Student: The target is a phage tail protein, possibly just one domain of it, and the binder is an antibody Fv. What about the valine at the very end of the target chain?

Target: MAETFNNASVKLTTTSATDIYQAPTGNAADRAIVLSCLVANVDGTNNADITITVTDGSNNVLSTLASTITVPADASLEVIANKLILKQSQKVRATASAANDLEVTLSALEITV

Starting design: VH: QVQLVQSGAEVKKPGSSVKVSCKASGYTFTRYPIHWVRQAPGQGLEWMGWIFLLFDEEQYNEKFKGRVTITADKSTSTAYMELSSLRSEDTAVYYCARITRYSSYWGQGTTVTVSS VL: DIQMTQSPSSLSASVGDRVTITCKASQNIYKYLAWYQQKPGKAPKSLISSATSLQSGVPSRFSGSGSGTDFTLTISSLQPEDFATYFCQQIYGLTVTFGQGTKVEIK

This is the structural model for those sequences.
Amino acid sequence: MAETFNNASVKLTTTSATDIYQAPTGNAADRAIVLSCLVANVDGTNNADITITVTDGSNNVLSTLASTITVPADASLEVIANKLILKQSQKVRATASAANDLEVTLSALEITV
Amino acid sequence: QVQLVQSGAEVKKPGSSVKVSCKASGYTFTRYPIHWVRQAPGQGLEWMGWIFLLFDEEQYNEKFKGRVTITADKSTSTAYMELSSLRSEDTAVYYCARITRYSSYWGQGTTVTVSS
Amino acid sequence: DIQMTQSPSSLSASVGDRVTITCKASQNIYKYLAWYQQKPGKAPKSLISSATSLQSGVPSRFSGSGSGTDFTLTISSLQPEDFATYFCQQIYGLTVTFGQGTKVEIK
Repeated sequence: MAETFNNASVKLTTTSATDIYQAPTGNAADRAIVLSCLVANVDGTNNADITITVTDGSNNVLSTLASTITVPADASLEVIANKLILKQSQKVRATASAANDLEVTLSALEITV
Repeated sequence: QVQLVQSGAEVKKPGSSVKVSCKASGYTFTRYPIHWVRQAPGQGLEWMGWIFLLFDEEQYNEKFKGRVTITADKSTSTAYMELSSLRSEDTAVYYCARITRYSSYWGQGTTVTVSS
Repeated sequence: DIQMTQSPSSLSASVGDRVTITCKASQNIYKYLAWYQQKPGKAPKSLISSATSLQSGVPSRFSGSGSGTDFTLTISSLQPEDFATYFCQQIYGLTVTFGQGTKVEIK
């Protein structure tokens, strides 16, 4: 078993759903433990809304962690209340209400066998 | 060193059940899946399923769904495979194995013979 | 399920010959393929993992190549102890599947 800490840092430059992180794909027993998923609004003036979903590897939505939640100007939001387990190839995806206002930083522990 | 030691050979009648054990040593038992694989005489290898205690998960080959149950006891580092409603075509050598993308370790095999 | 098809099903070769065994996956498995050697009455022994990585203690005459769907095991100079059946195996899919095996006989 290998344990690897990893992160993803993504600026949301569009209002389309955007891949943030994908769990390891190499083995059906591979997992990722998402430790945090921070959304920061870096626009000093405008609020923006964030939607965070868990999907399979083909972008089918499995569940929604945040649905159109407002992130105030200059504020940040932690989306993960507890650890989130992703199975093989599952993703965290994000959709912003406005381009270039929101940045997403995700940290994970990857467990591969 | 990693070692998997299996229970001894079994002779069974059709319609009965068999439970094979696999005692693991030399590694942290819960941190790796244990696979069960069988091989009928003169035939290839057939995967039956795995158990992964770290995440409390099992996966089965659909061919055996409803007849196979894979369990484990972490206090004894022992995995079990139970196959029910035995038929003559279930005659095979049954292996447990710790299989990863990097390596595999196999038990010595357990011969199960199903005959009337 | 991901089907694994080996070629040939059997072969005979002389000591010193180069032997090539192929394995084809029914869909992309990237590099997540292993090769095994099995002698009669014994459990399978791992030779190659991740398509190309030689296992510890395995002679350098064994090599693996390929990715995606097409994979090859090569024995560069066949030795008498290489009489065995060889299997490919994928671990990428939800189920583990094996090739049907290739029996290598030494003349």

Tutor: That is V113, which VH P33, VH T100 and VH R101 all touch in the starting model. The site also takes in M1, a loop from T25 to D30, and strand residues including R31, I85 and I111. All structures and binding effects here are evaluated in silico, not measured. Numbering runs sequentially along each chain, and residues without a VH or VL label belong to the target.

Student: In the first round, would VH Y102W help or hurt the interaction?

Tutor: It is predicted to help. The tyrosine in this CDR-H3 position makes no steady contact, whereas tryptophan lies against M1, A2, T112 and V113. Its larger ring plausibly covers nonpolar surface where the two ends of the target chain meet. The replacement is kept.

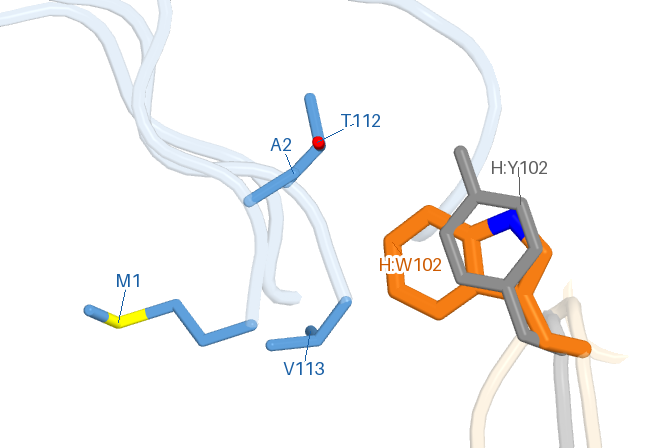
VH Y102W with target M1, A2, T112 and V113; in close-ups, old side chains are gray, new ones orange and target residues blue. Each close-up shows one of several predicted models, with close polar atoms joined by dashes; the text follows the consensus of the predictions, so the two can differ.

Student: How would you characterise the impact of VH R31Y with VH F52L on the bound state?

Tutor: It is strongly destabilised in the prediction. VH R31 in CDR-H1 had touched M1 and formed a salt bridge with E3, while VH F52 in CDR-H2 rested on A29. The variant cannot be placed reliably on the target, so there are no new contacts to interpret. The pair is dropped.

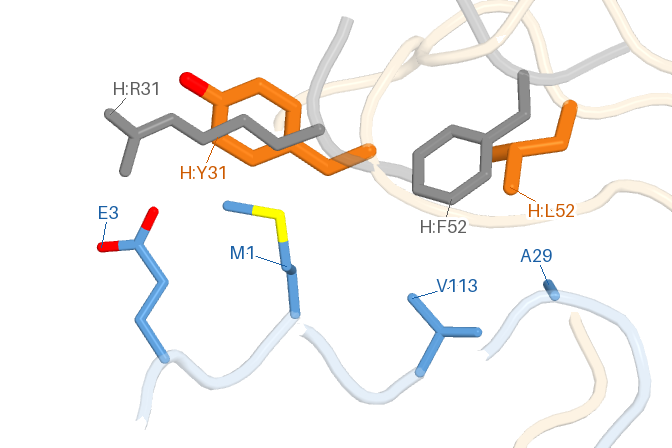
VH R31Y and VH F52L with target M1, E3, A29 and V113.

Student: Suppose someone swapped in VH F52Y and VL Q in place of Y32, that is, VL Y32Q. Would that be an upgrade?

Tutor: Yes, a predicted upgrade. VH Y52 still rests on A29, and VL Q32 in CDR-L1 still meets G26. VH F55 gains I33, though a few contacts lapse, including VH W102 with T112. Both replacements offer new hydrogen-bonding options beside an exposed loop, but the contacts don't clearly explain the gain. Both carry forward.

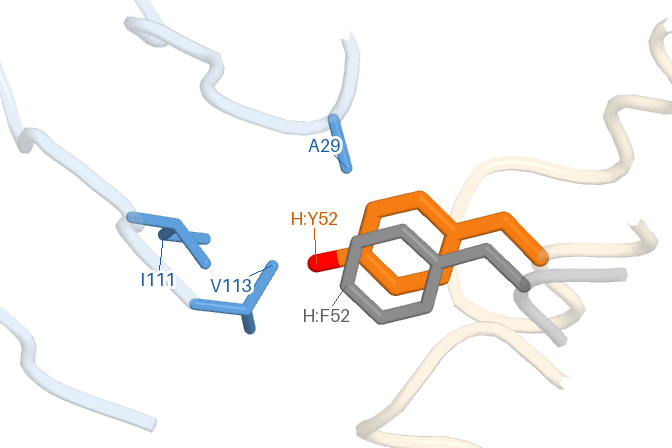
VH F52Y with target A29, I111 and V113.

Student: Is VH Y52W with VL I91D expected to be affinity-enhancing or affinity-reducing?

Tutor: Expected to be reducing. Tryptophan reaches beyond A29 to R31, I111 and V113, but VH L54 loses I111. In CDR-L3, VL D91 keeps the isoleucine's contact with N27 and backbone hydrogen bond to A28. The big ring may crowd its neighbour, or the aspartate may be costly to bury. Neither is kept.

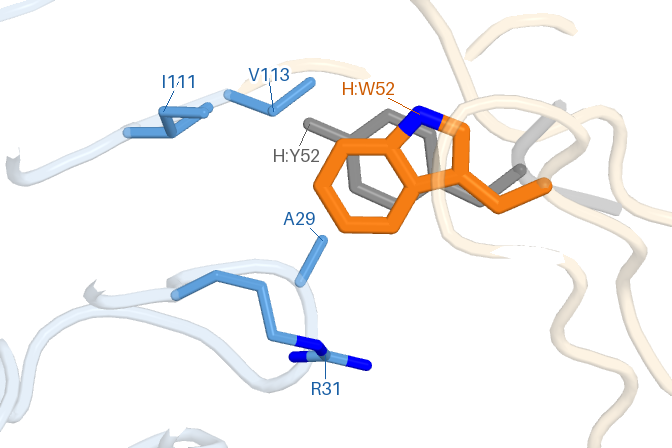
VH Y52W with target A29, R31, I111 and V113.

Student: How is the thermodynamic favourability of binding affected by VH L54P with VH F55N?

Tutor: It goes down sharply in the model. VH L54 had covered I111, and VH F55 had nestled against R31, I33, I85 and I111. Neither proline nor asparagine holds any steady contact. This isoleucine-rich patch probably needs sizeable hydrophobic partners, and proline may also distort CDR-H2. The originals stay.

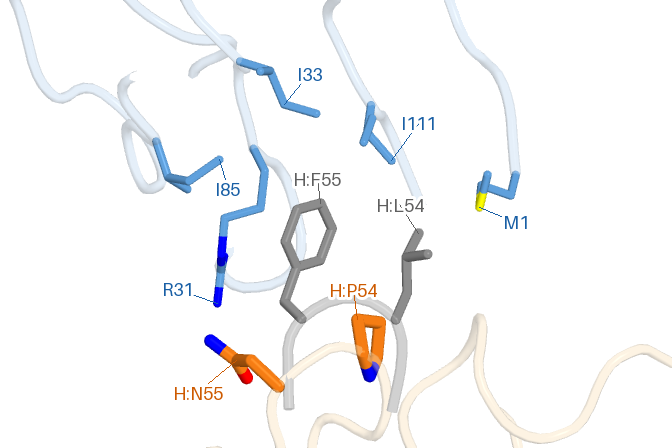
VH L54P and VH F55N with target M1, R31, I33, I85 and I111.

Student: True or false: a variant with VH R31F and VH T100W binds less tightly than the best design so far.

Tutor: True, much less tightly by prediction. The new rings still touch M1 and V113 respectively, but VH P33 loses V113, and VH W102 loses M1 and A2. Added bulk around the target's chain ends seems to displace existing partners, though either ring could be responsible. Both are discarded.

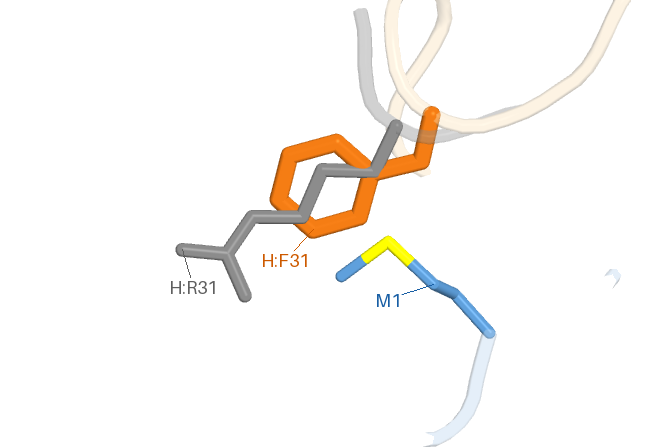
VH R31F with target M1.

Student: Would VH E57R with VL Y92R help or hurt?

Tutor: Hurt, according to the model, and the antibody adopts a different pose. VH E57 had formed a salt bridge with R31, while VL Y92 touched T25 and made a backbone hydrogen bond with Q88. Now VH R57 lies by P72 and A73, and VL R92 pairs with D43 and D101. These new salt bridges apparently don't make up for the original site, and the pair is rejected.

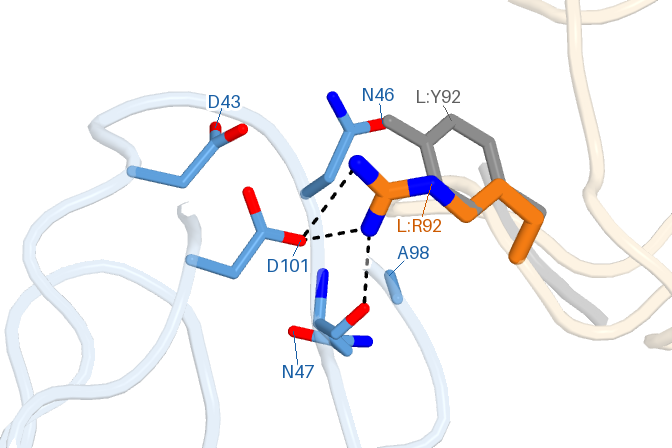
VL Y92R with target D43, N46, N47, A98 and D101, the old binder laid onto the new pose.

Student: What do VH P33A and VH E57D together do to the bound state?

Tutor: The modelled bound state is destabilised. Alanine gives up the proline's contact with V113, while the shorter aspartate preserves the salt bridge to R31. The backbone bond from VL I91 to A28 also disappears. Less cover for V113 is a plausible cause, but the replacements aren't tested separately. Neither carries forward.

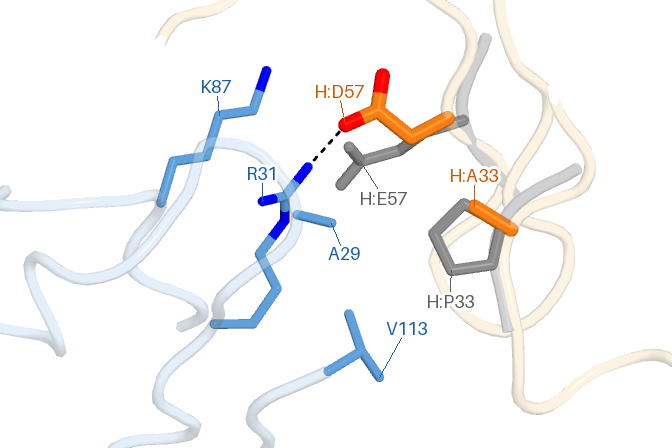
VH P33A and VH E57D with target A29, R31, K87 and V113.

Student: Would swapping in VH R31L and VL K31N be an upgrade for binding?

Tutor: Yes, the prediction is an upgrade. Leucine touches M1 as arginine did, and is a natural nonpolar partner for methionine. VL position 31 has no steady contact before or after. Elsewhere, VH Y52 gains a hydrogen bond to the A29 backbone and VL Q32 gains one to N27, while VL Y92 leaves T25. A better-seated target loop may explain the gain, which belongs to the pair. This becomes the best design so far.

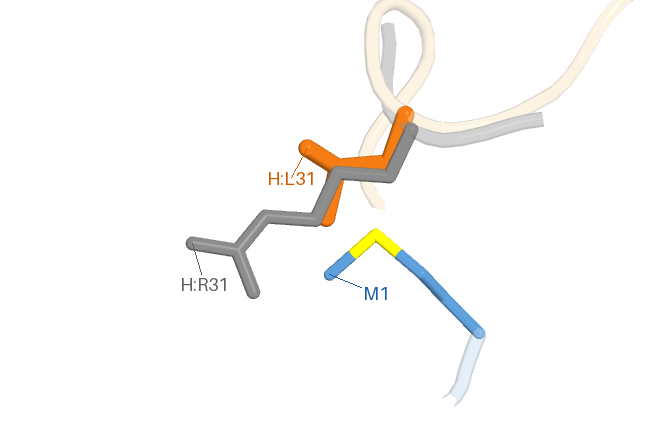
VH R31L with target M1.

Student: Is the reversion VH W102Y expected to enhance or reduce affinity?

Tutor: Expected to do neither. Tyrosine loses the contacts with M1, A2 and V113, yet the design fares about the same. The contacts don't explain that; perhaps tryptophan's earlier advantage matters less after the intervening replacements. VH W102 stays.

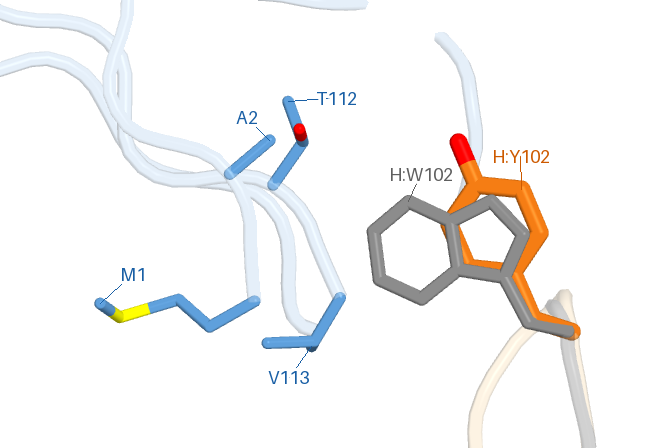
VH W102Y with target M1, A2, T112 and V113.

Student: How does the favourability of binding respond to VH W102S with VL Q32Y?

Tutor: The computed favourability falls steeply. Little serine makes none of the tryptophan's contacts. VL Y32 still touches G26 but lacks the glutamine's packing and hydrogen bond with N27, and VH Y52 loses its bond to A29. Two parts of the interface change at once, so this round cannot assign the cost. Both are dropped.

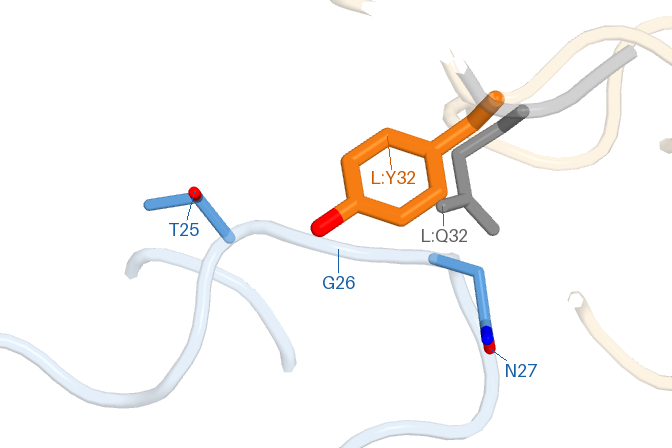
VL Q32Y with target T25, G26 and N27.

Student: True or false: VH W102K with VL Q32Y binds less tightly than the best design so far.

Tutor: True, and by a wide predicted margin. Lysine finds no steady partner, and VL Y32 again misses N27. The VH Y52 bond to A29 goes, as do the backbone bonds from VL I91 and VL Y92 to A28. The hold on the target loop appears to loosen broadly, and the variant is set aside.

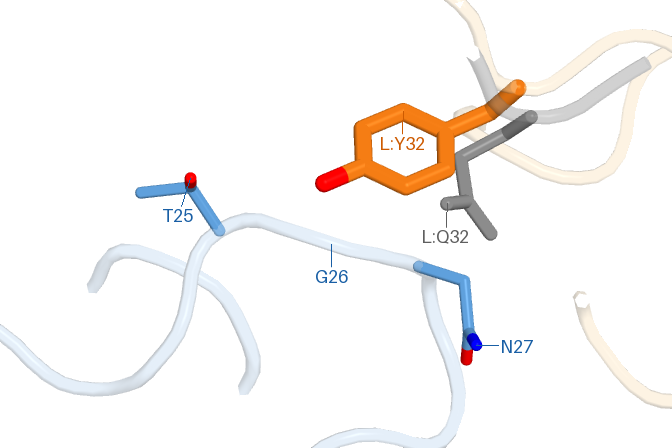
VL Q32Y with target T25, G26 and N27.

Student: Would VH W102Y with VL Q32Y help or hurt?

Tutor: It is predicted to hurt badly. VH Y102 again has no steady contact, and hydrogen bonds to N27, A28 and A29 are lost. Since VH W102Y alone is roughly neutral, this comparison points to VL Q32Y. Glutamine's flexible amide can pair with the target asparagine, which the rigid tyrosine seemingly cannot do here. VL Q32 and VH W102 remain.

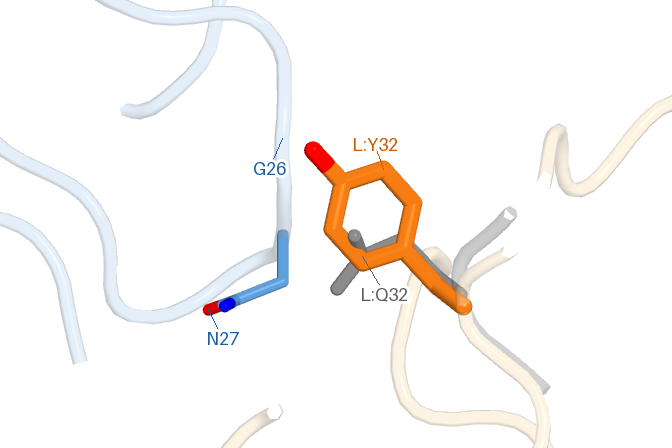
VL Q32Y with target G26 and N27.

Student: How would you describe the bound state with VH Y32M and VL Y92N?

Tutor: Greatly destabilised, in the model. Methionine keeps touching M1 but loses the tyrosine's hydrogen bond to that residue's backbone and its contact with V113. VL N92 keeps the Q88 bond and trades the A28 bond for ones to the T25 and G26 backbone. VL Q32 and VH Y52 lose their hydrogen bonds too, so the new links probably come at the expense of a better network. Neither replacement is retained.

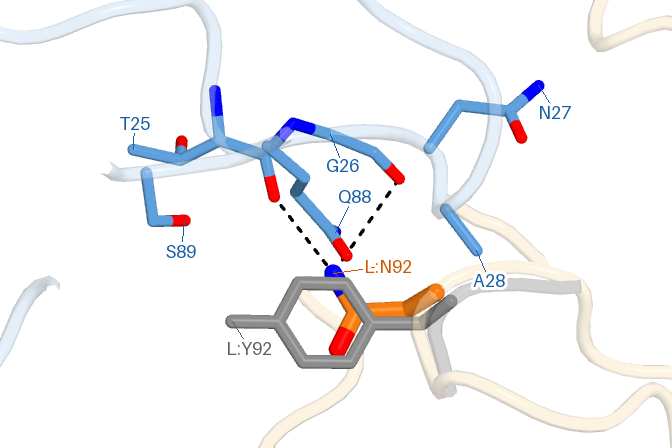
VL Y92N with target T25, G26, N27, A28, Q88 and S89.

Student: Suppose someone swapped in VH L31I. Is that an upgrade?

Tutor: No, more of a wash in predicted binding. Isoleucine sits against M1 just as leucine does, suggesting that this spot accepts a medium aliphatic side chain with either branching. Leucine stays.

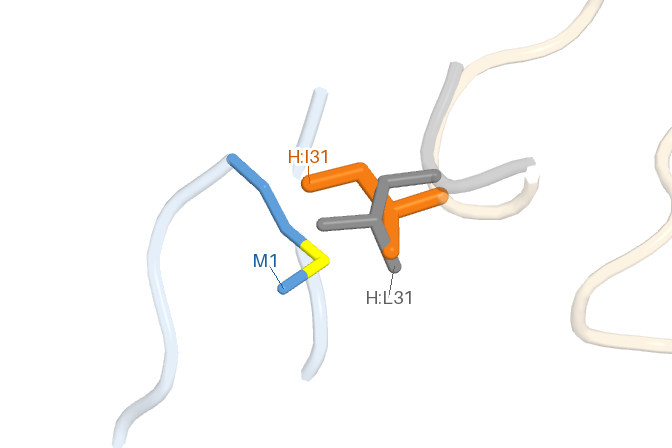
VH L31I with target M1.

Student: Should VH T100V with VH R101D enhance or reduce affinity?

Tutor: It is expected to reduce it greatly. Valine, shaped like threonine, keeps the V113 contact. But VH R101 had formed a salt bridge with D30 and a hydrogen bond to the V113 backbone, whereas aspartate only grazes N27 and V113. Reversing the charge near acidic D30 is the likelier culprit, though it isn't isolated. The pair is dropped.

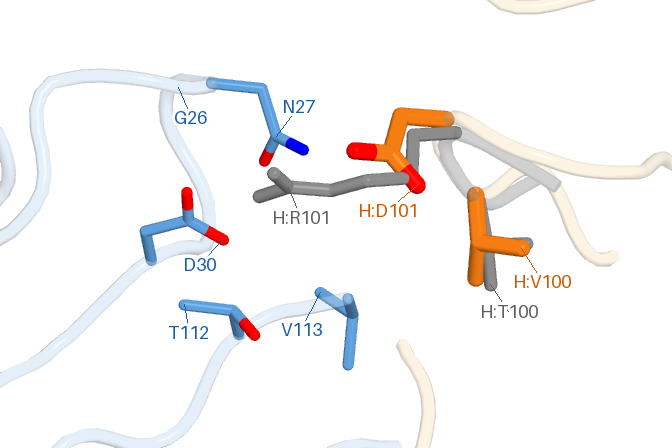
VH T100V and VH R101D with target G26, N27, D30, T112 and V113.

Student: How is the favourability of binding affected by VH E57R alone?

Tutor: It goes far down in the prediction, and no trustworthy pose emerges. Glutamate had paired with R31, so arginine would presumably set one positive charge against another. That fits the changed pose in the earlier round containing this replacement. VH E57 stays.

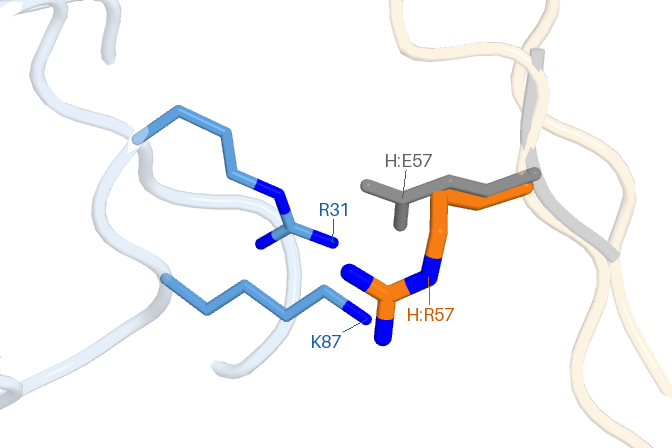
VH E57R with target R31 and K87, the variant laid onto the earlier design's pose.

Student: Which design comes out best overall?

Tutor: The one from the ninth round, carrying VH R31L, VH F52Y, VH Y102W, VL K31N and VL Y32Q. It is predicted to bind far better than the start, with a confidently modelled interface.

Final design: VH: QVQLVQSGAEVKKPGSSVKVSCKASGYTFTLYPIHWVRQAPGQGLEWMGWIYLLFDEEQYNEKFKGRVTITADKSTSTAYMELSSLRSEDTAVYYCARITRWSSYWGQGTTVTVSS VL: DIQMTQSPSSLSASVGDRVTITCKASQNIYNQLAWYQQKPGKAPKSLISSATSLQSGVPSRFSGSGSGTDFTLTISSLQPEDFATYFCQQIYGLTVTFGQGTKVEIK

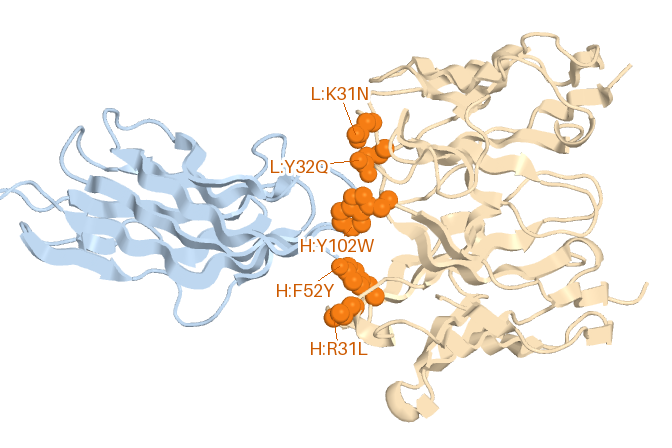
The whole final complex, with the target pale blue, the binder pale orange and side chains that differ from the start as orange spheres.

Student: So what does this target want from a binder?

Tutor: The predictions favour nonpolar cover for M1 and V113: leucine or isoleucine at VH 31, with VH Y32, VH P33 and a compact residue at VH 100. Tryptophan at VH 102 helps early, though tyrosine later does about as well. The patch of I33, I85 and I111 suits the hydrophobic pair VH L54 and VH F55.

Around that, they favour opposite charges, with VH E57 facing R31 and VH R101 facing D30. The loop from N27 to A29 suits hydrogen-bonding partners: VL Q32 especially, VH Y52, and the backbone of VL I91 and VL Y92.

They disfavour reversing those charges, returning tyrosine to VL 32 and stripping away the hydrophobic pair. On evidence from paired replacements only, they also disfavour extra bulky rings at VH 31 and VH 100.